# Antibody variants against a Chloroflexota response regulator

The target is the CheY-like receiver domain of a Chloroflexota response regulator, a protein that also contains a helix-turn-helix DNA-binding domain. The site spans helices and loops near the domain's C-terminal end and adjoining surface, mixing hydrophobic and charged side chains.

Target sequence: MKMIRVLIADDHALVRESVRAILANEGDIEIVATAGNGQEAIDLTASHHPDVVVMDISMPKMDGIHATEIIHSKQESTGIVILSMHVNAALIQQALRMGARGYVLKRQVTDELPKAIRAAYLGDVFLSSAIPASYLPR

Starting antibody Fv: VH: EVQLVQSGAEVKKPGSSVKVSCKASGGDFRKYSISWVRQAPGQGLEWMGAILPINGRTNYAQKFQGRVTITADESTSTAYMELSSLRSEDTAVYYCARALRRLASLKYWGQGTLVTVSS VL: NFMLTQPHSVSESPGKTVTISCTRSSGERLYSYIQWYQQRPGSAPTTVIYESSKRLSGVPDRFSGSIDSSSNSASLTISGLKTEDEADYYCQSADVDRKELIFGGGTKLTVL

Predicted starting complex, target first:
């Protein structure tokens, strides 16, 4: 089985390890790199060519939306899944406009992140179940 | 803009293999997946698999797993689909199609290649 | 494994509006992207709608796509119907779990 190659970007080592533990149970997903900030995510995406980038936009000095736009502009086929604490229509729509194809609420990450990664890998869309479908951009 | 030109029609015997080519011109061959979709006479469209040339990653429909091999040659901007152990039910027009982004949306289509499997 | 169900055929007069439905057989995500392809007899398919509602460049604005989350379905609507719209129409979605693309069975549109 071919593995979906994933890069995890989050500035908290414990969060990165929690995501690693969640994904370790999936037989079709492997983590190929981890980044502590948006610039590292950009650089490691260019060198590792992941299929999907999981981007935590809660990083303090990091603009996850900005890094999303850069990664997307360099390779449109790279899937991008946003991790966030917030249900905010404007933020979700901005993330999708900048190239993200997944938006997963951190409180739902255990149940939803693998599905979001698979959807983003295909170029489909995934929003956490607590997010109304009407938030999809036109 | 992007054009996909496929190899010519083929007649094959059961049990043999066929390899269809799809040459892309225009655009960046490396960045977008090439899918293969077939259509039996009078039937609908059936997805077979795809390759993303930049990293060589393939996805195959379960139905064709073990019989289909999809490859890409960046130097010639050409994708290939090889289907082995041919049966009469494999008689179809085989299309290549380039994705819009990754796999989910197909934007550009080749002209199709008729493969006839008969004794 | 889910299926996409389309009516086998639809017909309508020139100038009128037709809607072609595409219904998923099982309840997965209600807002998965649906694509629509047009195929004239003897020709390769062409892309009409991608990402459920976006028209590909060059597609007339009388073609539109939508999703109805409550019925787990998508629709292709063609207003101001022209004889040149007579073709087979296929919807397509992704099966995320299998990593496959799934086509509907196709709808033959006749313009009378």
């Amino acid at each position: 089985m071919k593995m979906i190659r994933v890069l995890i970007a989050d500035d908290h080592a414990l969060v990165r390890e929690s995501v690693r533990a969640i994904l370790a149970n999936e037989g079709d997903i492997e983590i190929v790199a981890t980044a502590g900030n948006g610039q590292e995510a950009i650089d490691l995406t260019a060198s590792h060519h992941p299929d999907v980038v999981v981007m935590d936009i809660s990083m303090p000095k990091m603009d996850g939306i900005h890094a999303t736009e850069i990664i997307h502009s360099k390779q449109e086929s790279t899937g991008i899944v946003i991790l966030s604490m917030h249900v905010n229509a404007a933020l979700i729509q901005q993330a999708l406009r900048m190239g993200a194809r997944g938006y997963v609420l951190k409180r739902q990450v255990t149940d939803e992140l693998p599905k979001a990664i698979r959807a983003a890998y295909l170029g489909d869309v995934f929003l956490s179940s607590a997010i109304p479908a009407s938030y999809l951009p036109r | 803009e992007v054009q996909l030109v496929q190899s010519g029609a083929e007649v094959k015997k059961p049990g043999s293999s066929v390899k269809v080519s799809c040459k892309a011109s225009g655009g960046d061959f490396r960045k977008y997946s090439i899918s293969w979709v077939r259509q039996a006479p009078g039937q609908g469209l059936e997805w077979m698999g795809a390759i993303l040339p930049i990293n060589g990653r393939t996805n195959y429909a379960q139905k064709f797993q073990g019989r289909v091999t999809i490859t890409a040659d960046e130097s010639t901007s050409t994708a290939y689909m090889e289907l082995s152990s041919l049966r009469s039910e494999d008689t179809a027009v085989y299309y290549c199609a380039r994705a819009l982004r990754r796999l989910a949306s197909l934007k550009y289509w080749g002209q199709g290649t008729l493969v006839t499997v008969s004794s | 494994n889910f299926m996409l169900t389309q009516p086998h055929s639809v017909s309508e007069s020139p100038g009128k509006t037709v809607t072609i439905s595409c219904t998923r057989s099982s309840g997965e995500r209600l807002y998965s992207y649906i694509q629509w392809y047009q195929q004239r007899p003897g020709s390769a398919p062409t892309t009409v709608i991608y990402e459920s509602s976006k028209r590909l460049s060059g597609v007339p604005d009388r073609f539109s796509g939508s999703i109805d989350s409550s019925s787990n379905s998508a629709s292709l609507t063609i207003s101001g119907l022209k004889t040149e719209d007579e073709a087979d129409y296929y919807c397509q979605s992704a099966d995320v779990d299998r990593k496959e693309l799934i086509f509907g069975g196709g709808t033959k549109l006749t313009v009378l």

Every structure and binding outcome here comes from computational prediction, not measurement. Binder residues are marked HC (heavy chain) or LC (light chain), and unmarked residues belong to the target. Numbering is sequential along each chain and follows no antibody scheme. Each trial is compared with the parent sequence, the best design so far.

## Trial 1

Problem: Does HC R102→G make this antibody a weaker binder of the target?

Solution: No, predicted binding is essentially unchanged. The arginine in CDR-H3 rests against S77, L122 and G123, which glycine only grazes. Meanwhile, neighbouring HC R101 gains contact with target H72 and R101 and a hydrogen bond to the G99 backbone, which may offset the loss. The change is not kept.

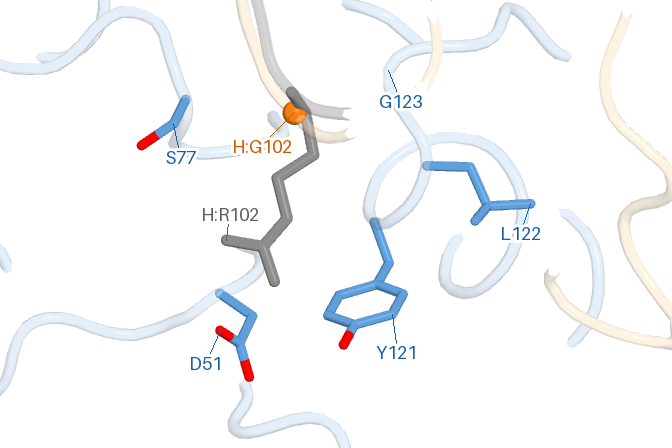
HC R102→G near target S77, L122 and G123, with the old side chain in gray, the new residue in orange and target residues in blue. Throughout, dashed lines are the polar contacts of just the one model drawn; the text counts only contacts that most of the models share.

## Trial 2

Problem: Assess whether combining HC K31→L, LC R29→Y and LC V96→Y damages binding.

Solution: It does; predicted binding suffers greatly. HC position 31 trades packing against Q75 for a backbone hydrogen bond to S77, and LC position 29 loses its faint contact with F126. In CDR-L3, valine lies against R118 and A119, whereas tyrosine lies against A119 and D124 and hydrogen-bonds to the latter. The ring may be too bulky for the valine's spot, but no single change can be blamed. All three are dropped.

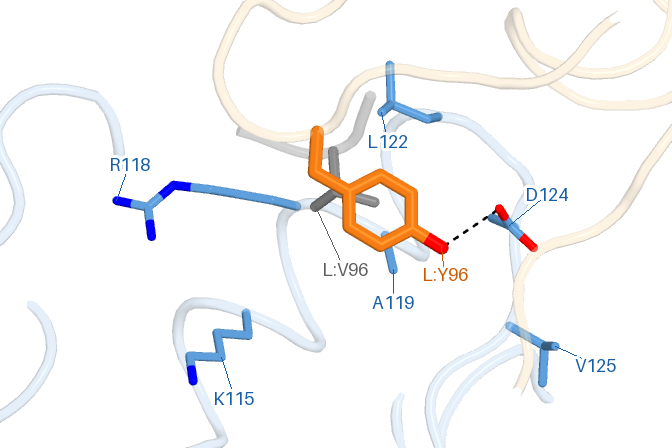
LC V96→Y with target R118, A119 and D124.

## Trial 3

Problem: Does the LC R29→I variant enhance binding to the target?

Solution: No, it reduces predicted binding. The CDR-L1 arginine only brushes F126, and isoleucine makes no lasting contact. Elsewhere, HC R57 and HC R101 gain packing, while LC K54 comes near the similarly charged target R101. That repulsion could contribute, but the contacts do not clearly explain the loss. The parent sequence stays.

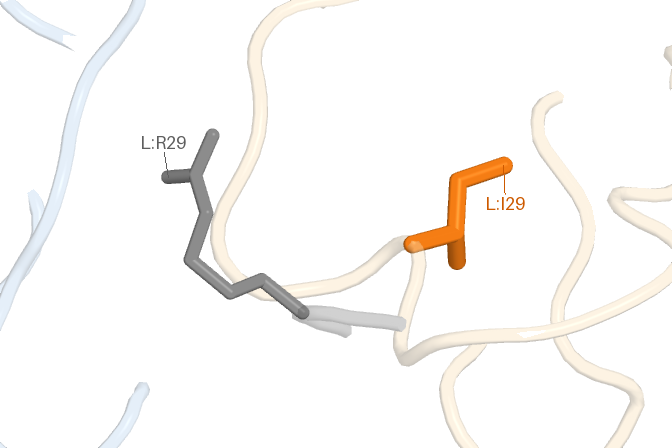
LC R29→I, with the old binder laid onto the new pose and no target residue close enough to draw.

## Trial 4

Problem: How would you describe the impact of LC Y33→W on binding?

Solution: Negligible, by prediction. Both aromatic residues sit against V125 and hydrogen-bond to D124 through the CDR-L1 backbone. Tryptophan leans on target R101 in place of D124, while HC T58 gains a backbone bond to K2 and LC Y31 loses contact with A133. These exchanges appear to balance, and tyrosine is retained.

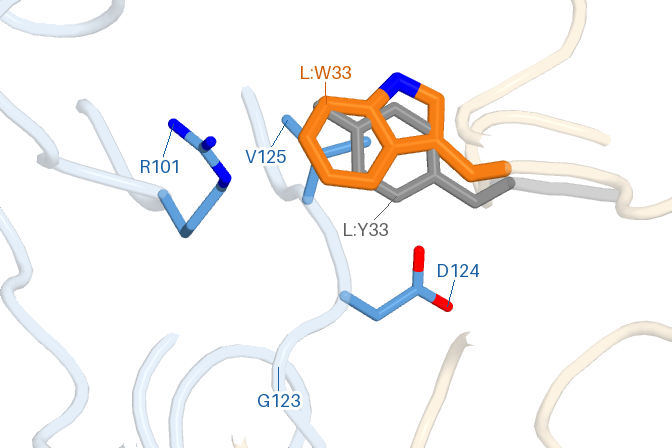
LC Y33→W beside target R101, D124 and V125.

## Trial 5

Problem: Does HC R101→K do anything to binding at all?

Solution: Not really, it is predicted to be neutral. Either side chain places a positive charge from CDR-H3 near target R101, so the electrostatics probably differ little. HC N59 loses its packing against Y121 at no evident cost. The change is set aside.

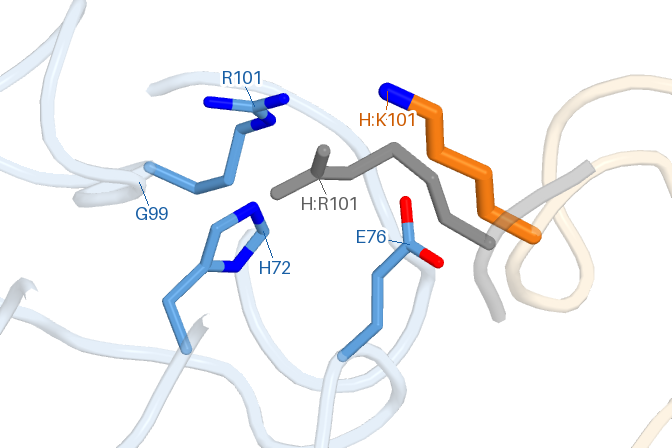
HC R101→K among target H72, E76, G99 and R101.

## Trial 6

Problem: Tell me whether HC K31→Y, HC L52→N and LC Y33→R together affect binding.

Solution: They seem to: predicted binding weakens sharply. In the parent sequence, HC K31 meets Q75, HC L52 skims S77, and LC Y33 covers D124 and V125. The variant cannot be placed reliably on the target, so its contacts offer no explanation and no one change can be singled out. None is carried forward.

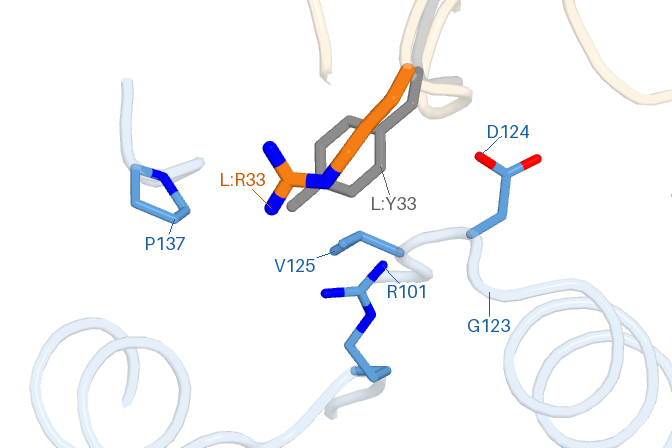
LC Y33→R with target R101, D124, V125 and P137.

## Trial 7

Problem: Does LC Y31→F make the antibody a weaker binder?

Solution: No, computed binding is about the same. Phenylalanine keeps the tyrosine's contact with A133 but loses L136. Gains elsewhere include a salt bridge between LC E28 and K115. The hydroxyl appears dispensable in this setting, though removing it brings no advantage, and the parent sequence stands.

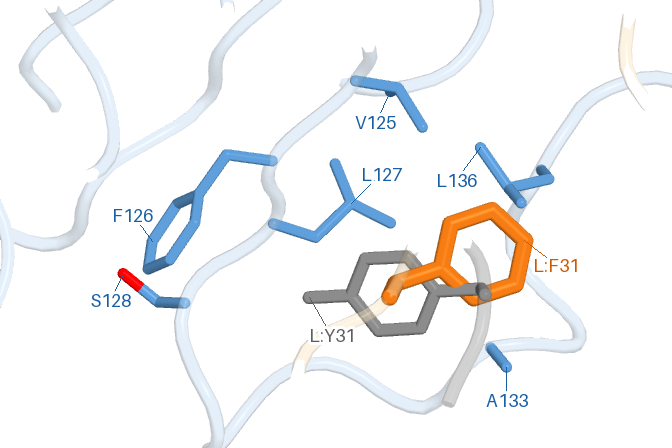
LC Y31→F near target L127, A133 and L136.

## Trial 8

Problem: Assess whether HC I54→L damages binding to the target.

Solution: It doesn't; modelled binding is stable. Both residues make only glancing contact with Q75 from CDR-H2, and their similar size and hydrophobicity probably make them interchangeable. Extra packing of HC R101 against target R101 and of HC A104 against D124 yields no clear benefit. Isoleucine stays.

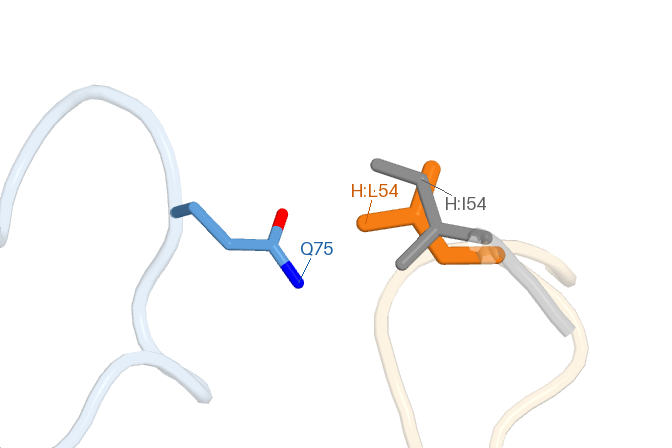
HC I54→L beside target Q75.

## Trial 9

Problem: Does the HC L100→N variant enhance binding?

Solution: Yes, it enhances predicted binding. Leucine has no consistent target contact, and asparagine only just reaches E76. Along the same loop, however, HC R101 gains a hydrogen bond to the G99 backbone and packing against target R101, while HC A104 meets D124.

The polar residue may favor a better CDR-H3 conformation. This is tentative, since the same gains appear in neutral trials. HC N100 enters the parent sequence.

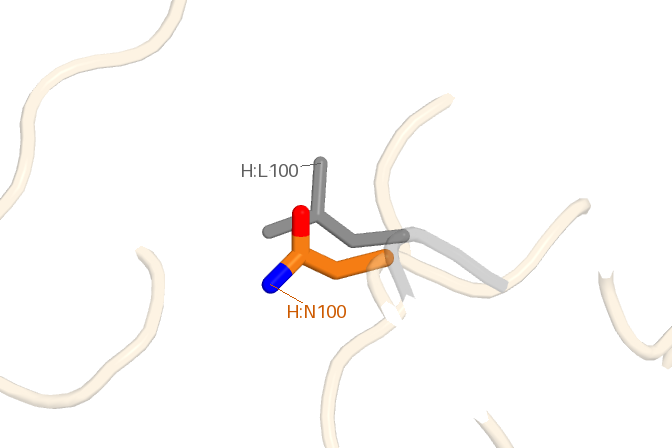
HC L100→N, with no target residue near enough to draw.

## Trial 10

Problem: How would you describe the impact of LC Y33→R alone?

Solution: Negative, according to the prediction. In the current parent sequence, tyrosine hydrogen-bonds to target R101 and lies against that residue, D124 and V125. Arginine keeps only the V125 packing and the backbone bond to D124. HC K31 also loses Q75, and LC Y31 loses L136.

Since tryptophan is tolerated here, a plausible problem is the new positive charge near target R101, despite the acidic D124 nearby. The change is rejected.

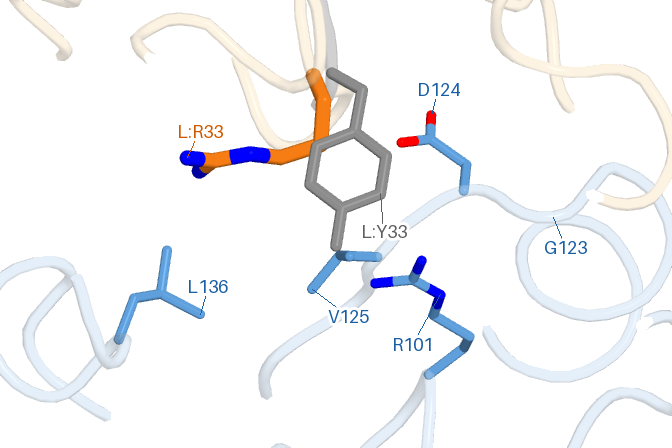
LC Y33→R with target R101, D124, V125 and L136.

## Trial 11

Problem: Does HC G56→S do anything to binding at all?

Solution: Not really, the computed effect is neutral. Glycine and serine both sit at the fringe of the interface, scarcely reaching K2. CDR-H2 seems to have room for the small side chain, but its hydroxyl finds no target partner. Glycine remains.

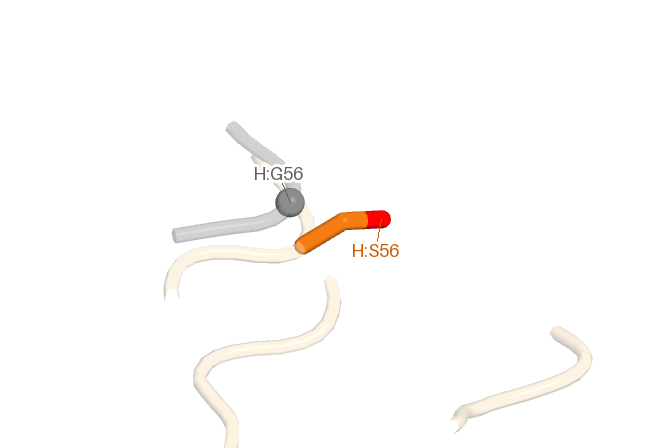
HC G56→S, with no target residue within drawing range.

## Trial 12

Problem: Tell me whether LC K99→L affects how the antibody binds the target.

Solution: It seems to: predicted binding improves. The CDR-L3 lysine contacts I4, Y121 and L122 and forms a salt bridge with D28, but it also sits near positively charged R118. Leucine gives up the bridge and the I4 contact and nestles against R118, Y121 and L122. LC V96 gains contact with K115.

Removing the repulsion while offering a hydrophobic surface probably outweighs the lost ion pair. LC L99 joins the parent sequence.

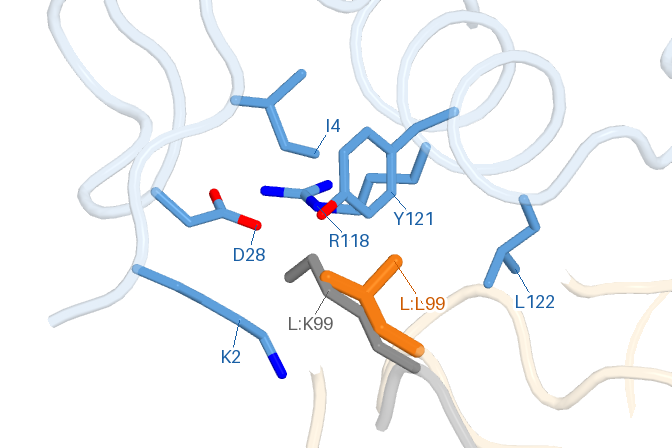
LC K99→L among target I4, D28, R118, Y121 and L122.

## Trial 13

Problem: Do HC R57→T, HC L103→Y and LC Y33→I together make a weaker binder?

Solution: No, a stronger one is predicted. Threonine at HC position 57 gives up arginine's salt bridge with D51 and hydrogen bond to the M3 backbone, but removes a positive charge near R5. HC Y103 preserves leucine's packing and backbone bond with L122, and adds both packing and a hydrogen bond with Y121. LC I33 holds D124 and V125 while releasing target R101.

Elsewhere, HC N59 switches from Y121 to K2, and the HC Y60 backbone also bonds to K2. The new tyrosine is a plausible contributor, but no change is isolated. All three are carried forward.

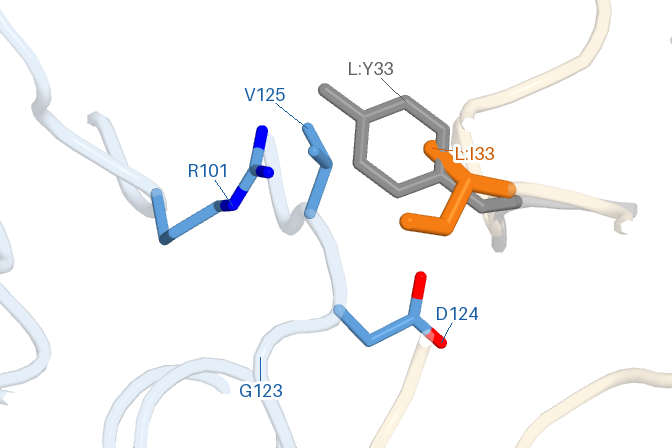
LC Y33→I beside target R101, D124 and V125.

## Trial 14

Problem: Assess whether combining HC R101→Y, HC R102→Y and LC L99→D damages binding.

Solution: It does; predicted binding suffers severely. In the parent sequence, HC R101 contacts target H72, E76, G99 and R101, HC R102 now forms a salt bridge with D51, and LC L99 lies among K2, I4, R118, Y121 and L122.

The variant yields no dependable model of the complex. Removing two arginines near acidic residues could hurt, as could putting a carboxylate in a largely hydrophobic patch, but these effects cannot be separated. The changes are discarded.

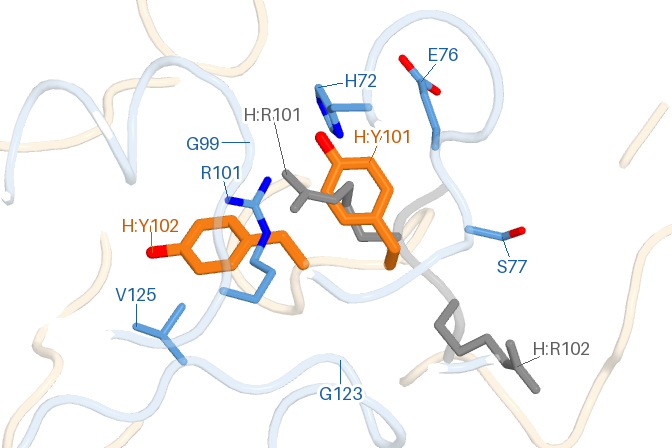
HC R101→Y and HC R102→Y near target H72, E76, S77, G99 and R101.

## Trial 15

Problem: Does the HC I54→N variant enhance binding to the target?

Solution: No, it reduces modelled binding. Either residue only grazes Q75, so the differences lie elsewhere. HC K31 and HC L52 lose their contacts with S77, and HC Y60 loses its bond to K2, although HC R102 gains bonds to the S77 and Y121 backbones. Given that leucine is tolerated, a hydrophobic side chain may help position CDR-H2. Isoleucine is kept.

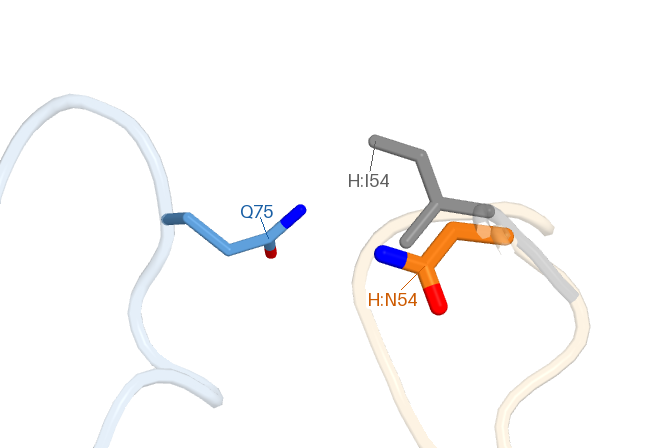
HC I54→N beside target Q75.

## Trial 16

Problem: How would you describe the impact of HC T57→G on binding?

Solution: It is expected to be negligible. Threonine lightly touches D51 and Y121, while glycine makes no persistent contact, and HC N59 regains packing against Y121. The threonine side chain probably contributes little directly. The parent sequence is unchanged.

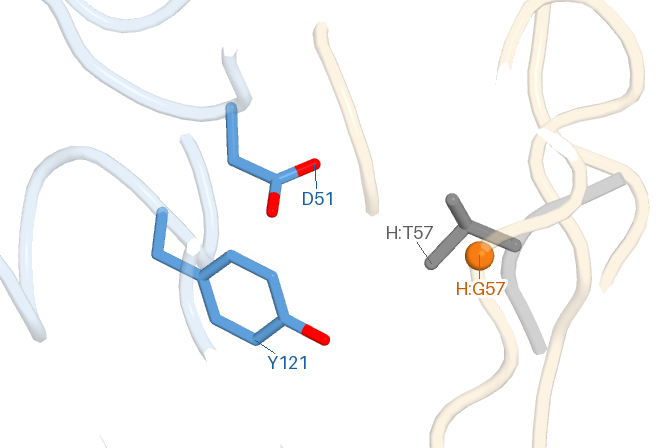
HC T57→G with target D51 and Y121.

## The resulting design

The best design overall: VH: EVQLVQSGAEVKKPGSSVKVSCKASGGDFRKYSISWVRQAPGQGLEWMGAILPINGTTNYAQKFQGRVTITADESTSTAYMELSSLRSEDTAVYYCARANRRYASLKYWGQGTLVTVSS VL: NFMLTQPHSVSESPGKTVTISCTRSSGERLYSIIQWYQQRPGSAPTTVIYESSKRLSGVPDRFSGSIDSSSNSASLTISGLKTEDEADYYCQSADVDRLELIFGGGTKLTVL

It carries HC R57→T, HC L100→N, HC L103→Y, LC Y33→I and LC K99→L. Its predicted binding is far better than that of the starting antibody, and its interface is modelled with confidence.

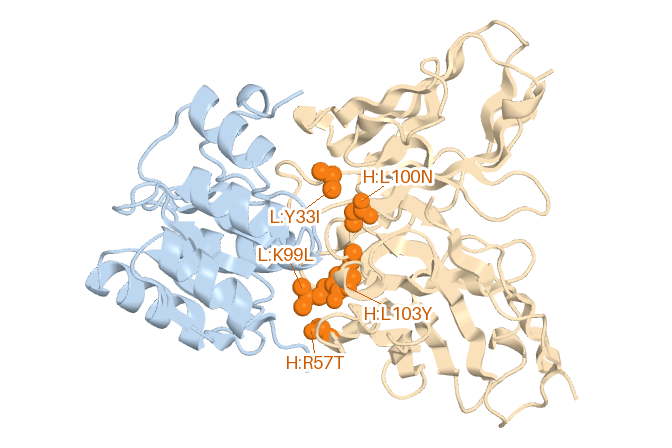
The whole final complex, with the target in pale blue, the binder in pale orange and side chains that differ from the start as orange spheres.

## What this target wants from a binder

The predictions favor an interface centred on target R118 through V125. HC Y103 and HC A104 make backbone hydrogen bonds with L122, and the tyrosine also engages Y121, though it is tested only in combination. Around them, the favored side chains are hydrophobic: leucine at LC position 99, compact valine at LC position 96, and an uncharged aromatic or aliphatic residue at LC position 33. Either tyrosine or phenylalanine serves at LC position 31, beside A133.

Salt bridges flank this core, linking LC E51 to target R101, LC E28 to K115 and HC R102 to D51, although glycine can replace that arginine in the starting design. Residues with little direct contact matter too: the predictions prefer asparagine to leucine at HC position 100, a hydrophobic residue at HC position 54, and arginine to isoleucine at LC position 29. Small residues suffice at HC positions 56 and 57.

The predictions argue against positive charge at LC positions 33 and 99, near the target's own arginines. They also disfavor the combinations containing tyrosine at LC position 96, or aspartate at LC position 99 with tyrosines at HC positions 101 and 102, though the cost of each of those changes alone is unknown.